The starting design was a 121-residue nanobody modelled against a phosphopeptide-binding protein from Bacteroidota, which it met with all three CDR loops and part of its framework. Every structure and binding outcome reported here was computed rather than measured. Residues are numbered sequentially along each chain, not by an antibody scheme.

Target sequence: MRTLTILFFSALFFSACQNTPKQAEEQMPETPEMKYKVTAFAPSASFPDAKIESMDFSQGKFKFKIGGESYKLGIQTPDADAKMCANSAQGQHIHLIVDNEPYAAKYDAEFDYEIPDGSHYLLAFLSRSYHESIKTTDASKAVKVAIAGNSITESSPIQEPMLFYSRPKGTYTGKAETEKVMLDFYLVNVTLGEDFKVKADINGEEHLLDKWQPYYIEGLPMGENTITLTLVDKDGNPVQSPLNPVSRTFTLQEDPAPGN

Starting nanobody: QVQLQESGGGLVQAGGSLRLSCAASGRILSIDASGWYRQAPGKERELVATIFESGRTYYADSVRGRFTIARDNAKNTVYLQMNSLNPEDTAVYYCNADIEETGTTGSDDYWGQGTQVTVSS

Backbone model:
């Protein structure tokens, strides 16, 4: 029986003078035990003039006014063919997020929607066809709202630092969607760096992200996966902010055989 | 859960027509966008046509003027009328839809299993 004890025993039995401190460091490997490769996207197509000019919700109907010349709903993002992750075949869309629940993708600027009465955090942002958020401030609306009768009755800017989960979610099918899975999240009133980070717990494996950008995740198994995102401070403690942390399950599956 | 089921594929001579159907079943609150995609052997899946909740449509250049996408909201069914077919239209055709389910938050994409269209010369 070859036990892990032999491996640990080797690491513990370096008794040569100062030679073993380096051997002990080499036997604390983090890279061979990481299952998931998390890498930043290359720069994506830019839409510096993209703008949500207004967002209204009354009597169960959202009405958005979208500005800028370069961004249009329902068309493919120019660099979509270069991205190696899931892409909406219906094109560019709004991500509508209520209380850090899974987003709804909206391809028209006006649509019916239901939001329960009460207090809510509401985030809408413009998305590329491959679901990456446009992160310039004008391309989003982030508000606290009071809802009554499927209408906003009060609205104010979100004052707190907040993290909203965007992708991955739902089901990914086939090699093109599953070999690399995009992680994207949306930040309000916080800048990542030394003082704040996003901790991504991917199926129990922790990754610290210090830049607000999308990432590819490789190595995910077929079947159900779970990602938990936590906005953390410099000491790794969760920031005291609403709806933090957030978890989402999603599924990877192979292409089905063609029907017929 | 929500399921998409395609029908209407088959073998047809060049110049002929086929009508594909995609029926959505389950707890459907809203079909926010839907479309037809195709994949020929050895090629990547490509968009053929899209119809949005508002009724706006989009067509790939290769099919514009020959194919028509339409939707019957009462039946939760999306159609693709394919006219003037040529051998280059031979592919597996897939339905896709972004759907909000009754009783849930947000929306998700769903794919059908595909239906084979073969255009002989």
């Amino acid at each position: 029986m070859r036990t892990l004890t032999i491996l640990f025993f080797s690491a513990l039995f370096f008794s040569a003078c100062q030679n073993t401190p380096k051997q002990a460091e080499e036997q604390m490997p983090e890279t061979p035990e990481m299952k998931y490769k998390v890498t930043a996207f290359a720069p994506s197509a830019s839409f510096p003039d993209a703008k949500i000019e207004s967002m209204d919700f009354s009597q169960g109907k959202f009405k958005f006014k979208i500005g800028g010349e370069s961004y249009k709903l329902g068309i493919q993002t120019p660099d979509a063919d270069a991205k190696m992750c899931a892409n909406s075949a219906q094109g560019q869309h709004i991500h509508l997020i209520v209380d850090n629940e899974p987003y709804a993708a909206k391809y028209d600027a006006e649509f019916d929607y239901e939001i329960p009465d009460g207090s809510h955090y509401l985030l809408a942002f413009l998305s590329r066809s491959y679901h990456e958020s446009i992160k310039t401030t004008d391309a989003s609306k982030a508000v606290k709202v009071a809802i009554a009768g499927n209408s906003i009755t009060e609205s104010s800017p979100i004052q707190e630092p907040m993290l909203f989960y965007s992708r991955p979610k739902g089901t990914y099918t086939g090699k093109a969607e599953t070999e690399k899975v995009m992680l994207d999240f949306y930040l309000v009133n916080v800048t990542l760096g030394e003082d704040f980070k996003v901790k991504a717990d991917i199926n129990g494996e922790e990754h610290l992200l210090d830049k607000w950008q999308p990432y590819y995740i490789e190595g995910l198994p077929m079947g159900e996966n779970t990602i938990t995102l936590t906005l953390v401070d410099k000491d790794g403690n969760p920031v005291q902010s609403p709806l933090n942390p957030v978890s989402r399950t999603f599924t990877l599956q192979e292409d089905p055989a063609p029907g017929n | 859960q929500v399921q998409l089921q395609e029908s209407g594929g088959g073998l047809v001579q060049a110049g002929g027509s086929l009508r594909l159907s995609c029926a959505a079943s389950g707890r459907i609150l809203s079909i926010d966008a839907s479309g037809w995609y195709r994949q020929a052997p050895g090629k990547e899946r490509e968009l053929v046509a899209t119809i949005f909740e508002s009724g706006r449509t989009y067509y790939a250049d290769s099919v514009r003027g020959r194919f028509t996408i339409a939707r019957d909201n009462a039946k939760n069914t999306v159609y693709l009328q394919m006219n003037s077919l040529n051998p280059e239209d031979t592919a597996v055709y897939y339905c896709n839809a972004d759907i909000e389910e009754t009783g849930t938050t947000g929306s998700d994409d769903y794919w059908g299993q595909g239906t084979q269209v073969t255009v002989s010369s």

Binder A33, Y37, T50, F52 and N96 gathered around target A89, Q90 and Y107. Binder D32 and E100 formed salt bridges with target K106, while binder S54 and R56 engaged target D108. In CDR3, S107 hydrogen-bonded to the backbone of target Y103 and A105, and the binder's own D108 paired with target K169.

In round 1, A33→G with G106→N was predicted to bind far worse than the parent sequence, the best design so far. No reliable pose emerged. Binder A33 had rested against target Q90 and Y107, and G106 had grazed target P102 to A104. Losing the alanine methyl or crowding the glycine site could each have been responsible.

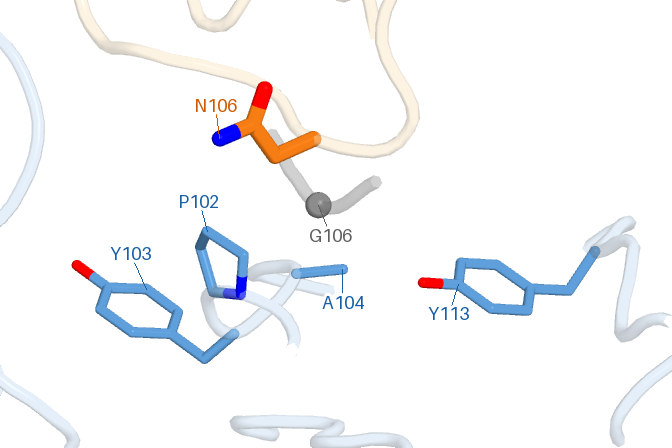
Binder G106→N near target P102, Y103, A104 and Y113, with the old side chain gray, the new one orange and target residues blue. Throughout, dashed lines are the polar contacts of just the one model drawn; the text goes by what most predictions agree on, which may be fewer bonds.

In round 2, the modelled complex suggested that F52→Y, Y58→N and E100→S together tightened binding, and all three were carried forward. Binder F52 had lain against target G74, Q90 and Y107. Tyrosine kept the aromatic ring and added hydrogen bonds to the backbone of G74 and Q90, a plausible source of the gain. Binder S100 replaced the salt bridge to target K106 with a hydrogen bond, and position 58 made no lasting contact before or after.

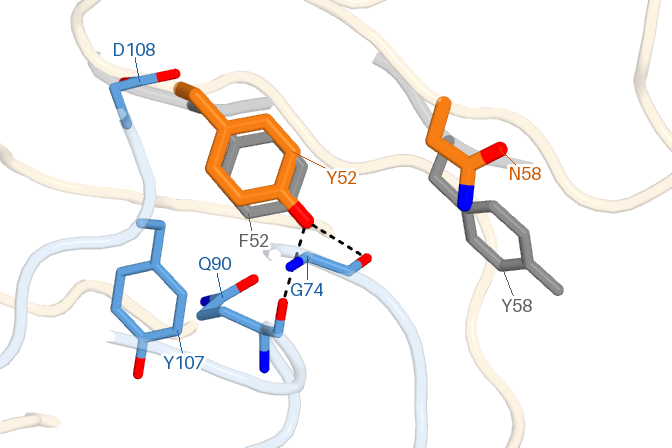
Binder F52→Y and Y58→N with target G74, Q90, Y107 and D108.

With A33→E and S100→Y in round 3, the binder was expected to grip the target far worse. The model could not place it with confidence. Glutamate brought bulk and charge to the close fit against target Q90 and Y107, while tyrosine displaced the small serine bonded to target K106. Either site may have lacked room.

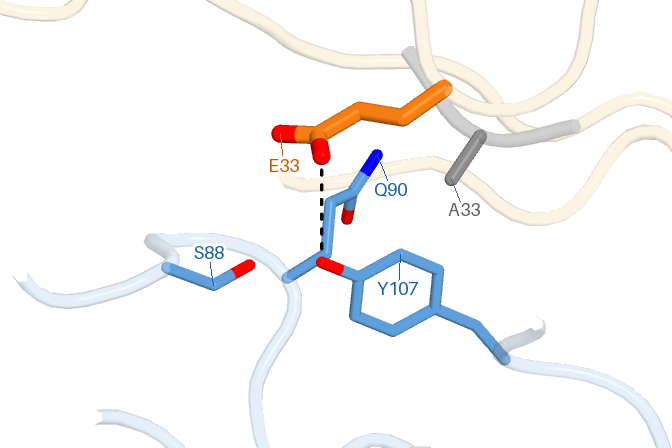
Binder A33→E beside target S88, Q90 and Y107.

In round 4, R56→Q with D108→N was computed to be highly detrimental relative to the parent sequence. Binder R56 had bonded to the backbone of target Y107 and formed a salt bridge with target D108, and the shorter, neutral glutamine held neither. Binder N108 only brushed target K169, the aspartate's former partner. Removing both charge pairs probably contributed.

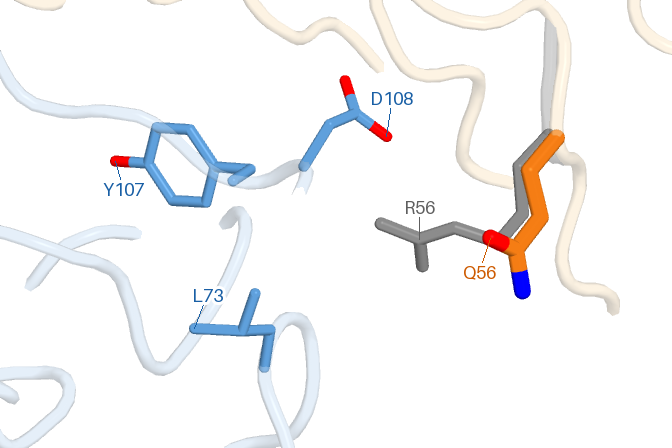
Binder R56→Q with target L73, Y107 and D108.

The round 5 binder, bearing D32→E and D98→S, was predicted to stick far less well than the parent sequence. Binder E32 preserved the salt bridge to target K106. Binder D98 had leaned on target Y107 and hydrogen-bonded to it, whereas serine scarcely reached it. The visible loss was thus at position 98, although a cost from the longer E32 could not be excluded.

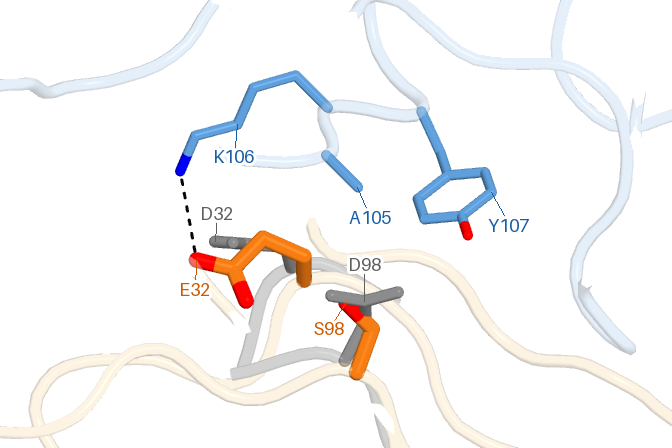
Binder D32→E and D98→S with target A105, K106 and Y107.

In round 6, L29→I, R56→D and S107→W seemed to hurt predicted binding badly. The nanobody adopted a different pose, with I29 moving from the leucine's faint contact with target E114 to target E101, P102 and A104. Binder D56 lost the arginine's bonds and sat near the like-charged target E177. Binder W107 lay against target P102, K169 and G170 without the serine's hydrogen bonds, suggesting that it did not fit the original site.

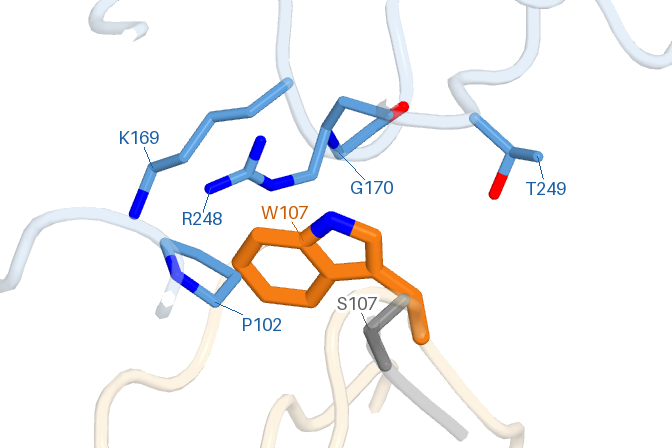
Binder S107→W with target P102, K169, G170, R248 and T249, the old binder superposed on the new pose.

Versus the parent sequence, L29→I with A33→S in round 7 was computed to bind far worse. Binder I29 lost the slight contact with target E114, and the bond from binder D98 to target Y107 disappeared, but S33 still touched target Q90 and Y107. These modest changes did not explain so large a drop.

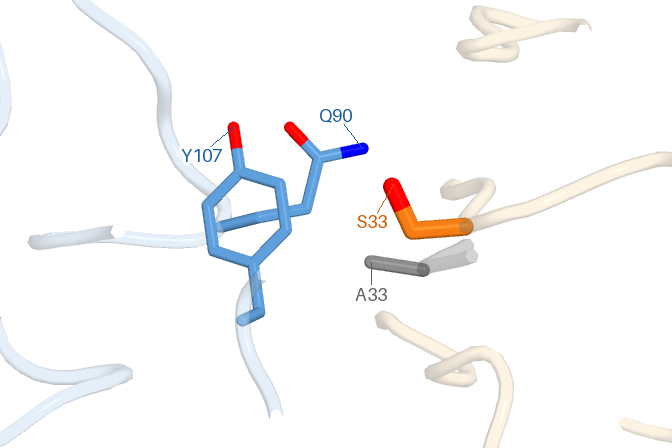
Binder A33→S with target Q90 and Y107.

In round 8, modelling suggested that S107→I with D108→E greatly loosened binding. No dependable pose was found. Isoleucine removed a hydroxyl and added branched bulk where binder S107 had nestled along target Y103 to A105, which may have disrupted the backbone pairing. Glutamate kept the charge facing target K169 but lengthened its reach.

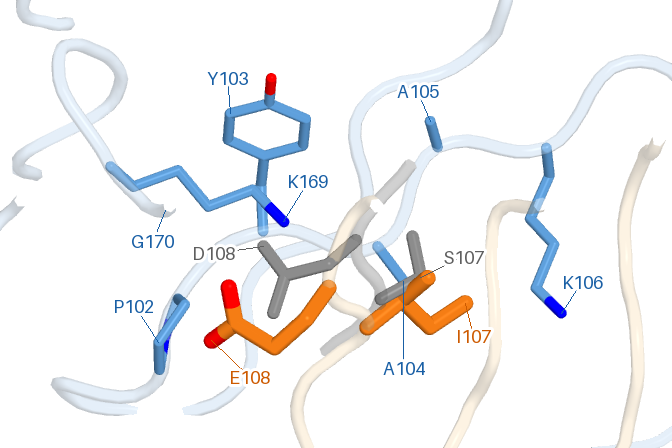
Binder S107→I and D108→E with target P102 to K106, K169 and G170.

With L29→H and G106→V in round 9, the predicted grip was much weaker. Binder H29 lost the light touch on target E114. Binder G106 had made a backbone hydrogen bond to target Y113, whereas valine instead pressed against target P102. As with the earlier asparagine, a side chain here may have kept CDR3 from lying close to the target.

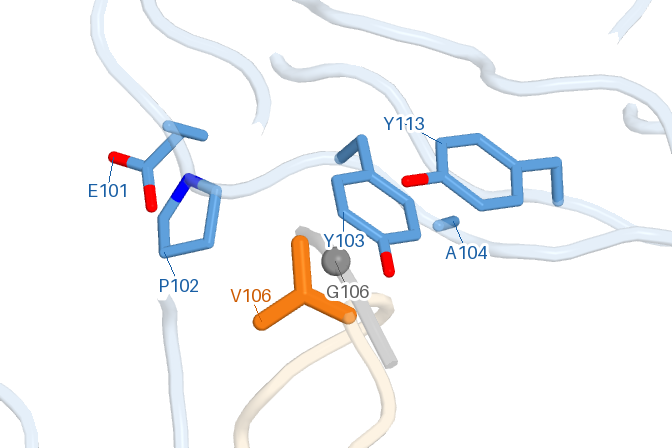
Binder G106→V with target E101 to A104 and Y113.

In round 10, D32→N with E53→W was predicted to benefit binding, and this variant became the parent sequence. Binder N32 exchanged the salt bridge to target K106 for hydrogen bonds to that lysine and to the backbone of target A105. Binder E53 had sat near the like-charged target D112. Tryptophan kept the backbone bond to target D108 and spread over target E110 and F111. Either change could have helped, and the gain came despite the loss of some bonds, including that from binder D98 to target Y107.

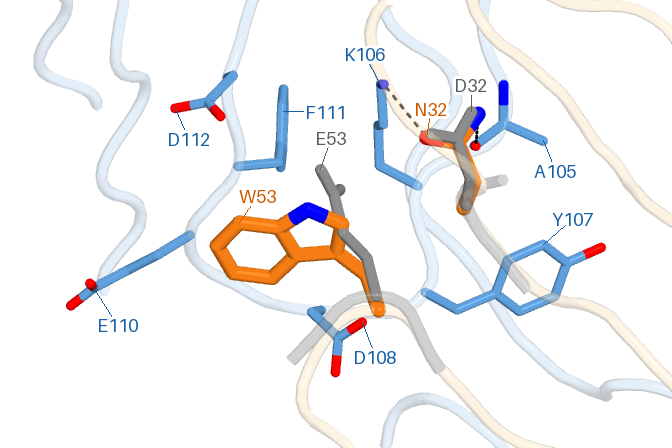
Binder E53→W and D32→N with target A105 to D108 and E110 to D112.

The round 11 binder, carrying W53→I, S100→F and T105→I, was expected to adhere far worse than the parent sequence. Its placement was uncertain. The mutations removed the ring lying on target F111, the hydroxyl bonded to target K106, and the threonine against target V98 and Y113. Position 100 had again received an aromatic residue, though its share of the loss was not separable.

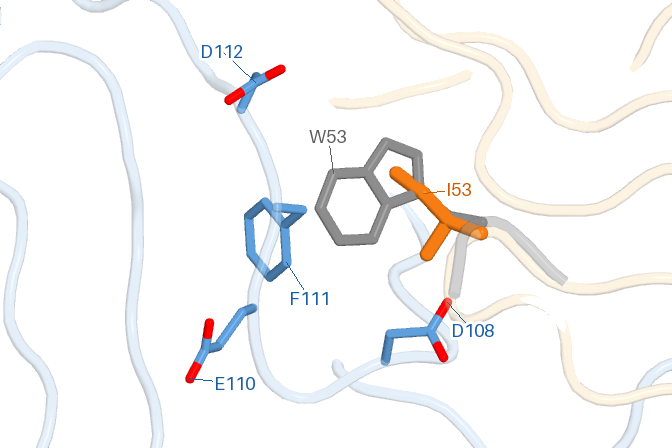
Binder W53→I with target D108, E110, F111 and D112, the variant superposed on the earlier design's pose.

In round 12, W53→E with N96→Y appeared to help modelled binding, and both were retained. Binder Y96 replaced a hydrogen bond to target Q90 with contact from its larger, aromatic side chain. The restored E53 kept the backbone bond to target D108 and still touched target F111, although it brought negative charge near target D108 and D112. Tryptophan was therefore dispensable, and Y96 was a plausible but unisolated source of the gain.

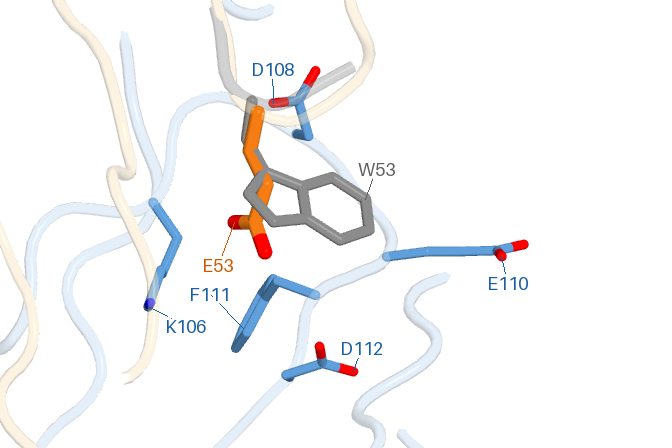
Binder W53→E with target K106, D108, E110, F111 and D112.

Compared with the parent sequence, D98→I with D108→E in round 13 was predicted to bind far worse. The pose shifted, and neither new side chain held a stable contact. The two aspartates had only skimmed target A105 and K169, respectively, so their direct contacts did not account for the result. They may have helped to shape CDR3.

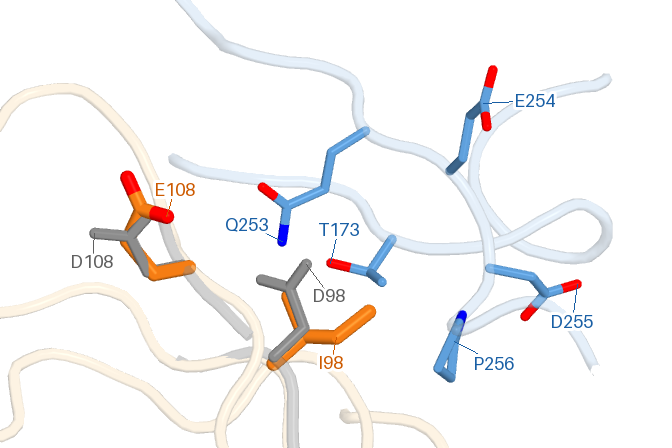
Binder D98→I and D108→E with target T173 and Q253 to P256, the old binder superposed on the new pose.

In round 14, the model indicated that T50→N with D98→G sharply weakened binding. The nanobody took a different pose, in which N50 bonded to the backbone of target G74 and G98 grazed target Q90. Binder T50 and D98 had made only marginal contacts, with target Q90 and A105. Glycine may have made CDR3 too flexible, consistent with a structural role for the aspartate.

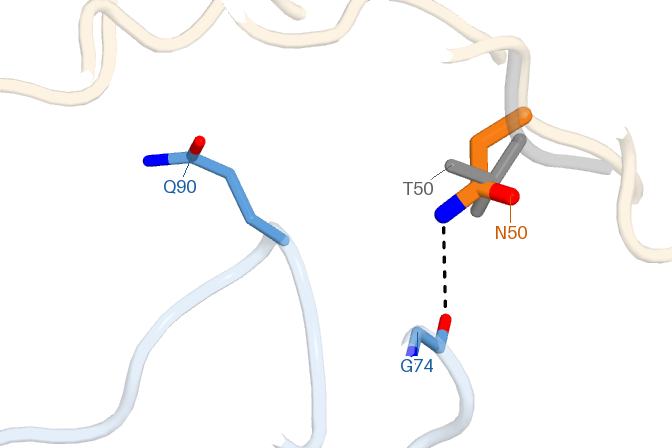
Binder T50→N with target G74 and Q90, the old binder superposed on the new pose.

With L29→K, Y52→E and S100→W in round 15, the computed grip was far poorer. No convincing complex formed. Lysine replaced a leucine that had settled against target Y113 and E114, glutamate removed the tyrosine anchored at target G74, Q90 and Y107, and tryptophan put bulk beside target K106. Any of these could have unseated the binder.

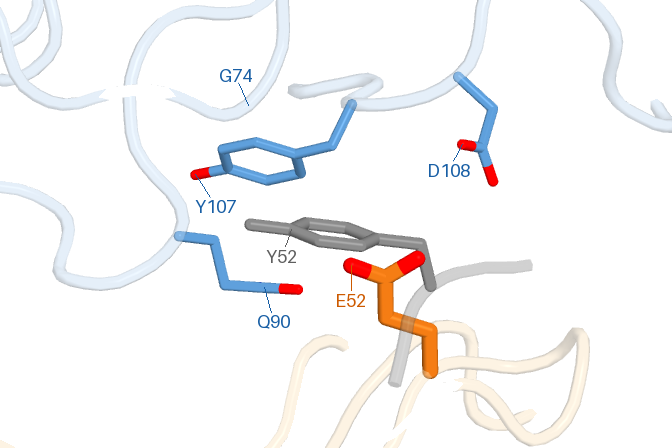
Binder Y52→E with target G74, Q90, Y107 and D108.

The best design came from round 12 and differed from the start by D32→N, F52→Y, Y58→N, N96→Y and E100→S. It was predicted to bind far better than the starting nanobody, with a confidently modelled interface.

Final nanobody: QVQLQESGGGLVQAGGSLRLSCAASGRILSINASGWYRQAPGKERELVATIYESGRTNYADSVRGRFTIARDNAKNTVYLQMNSLNPEDTAVYYCYADISETGTTGSDDYWGQGTQVTVSS

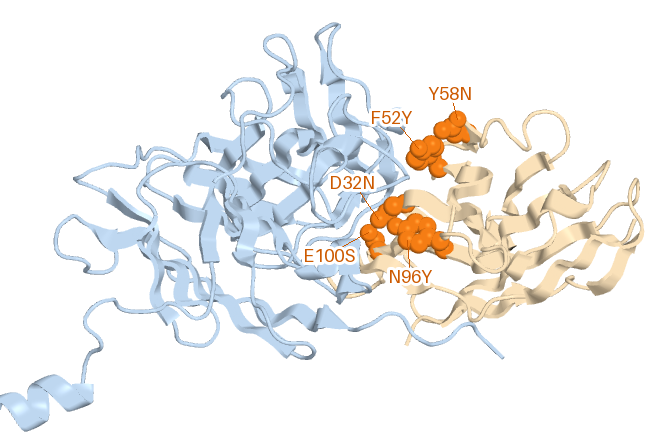
The final complex, with the target pale blue, the binder pale orange and side chains differing from the start shown as orange spheres.

Because mutations were always combined, the preferences at single positions remained inferences. Around target Q90 and Y107, the predictions favored a small alanine at binder position 33 and tyrosines at 52 and 96, with the Y52 hydroxyl reaching the target backbone. Target K106 was well served by neutral hydrogen-bonding partners, binder S30, N32 and S100, and needed no salt bridge. The Y107 and D108 loop of the target was held by binder S54, R56 and the backbone of position 53, which accepted glutamate or tryptophan. Along target Y103 to A105 and Y113, the models favored compact G106 and S107 in CDR3, with binder L29 alongside.

The changes to avoid, on these predictions, were aromatic residues at binder position 100, added bulk at 106 or 107, and replacement of L29, A33 or R56. Binder D98 and D108 were also best left intact, since every variant that altered either fared far worse, even when their contacts were slight.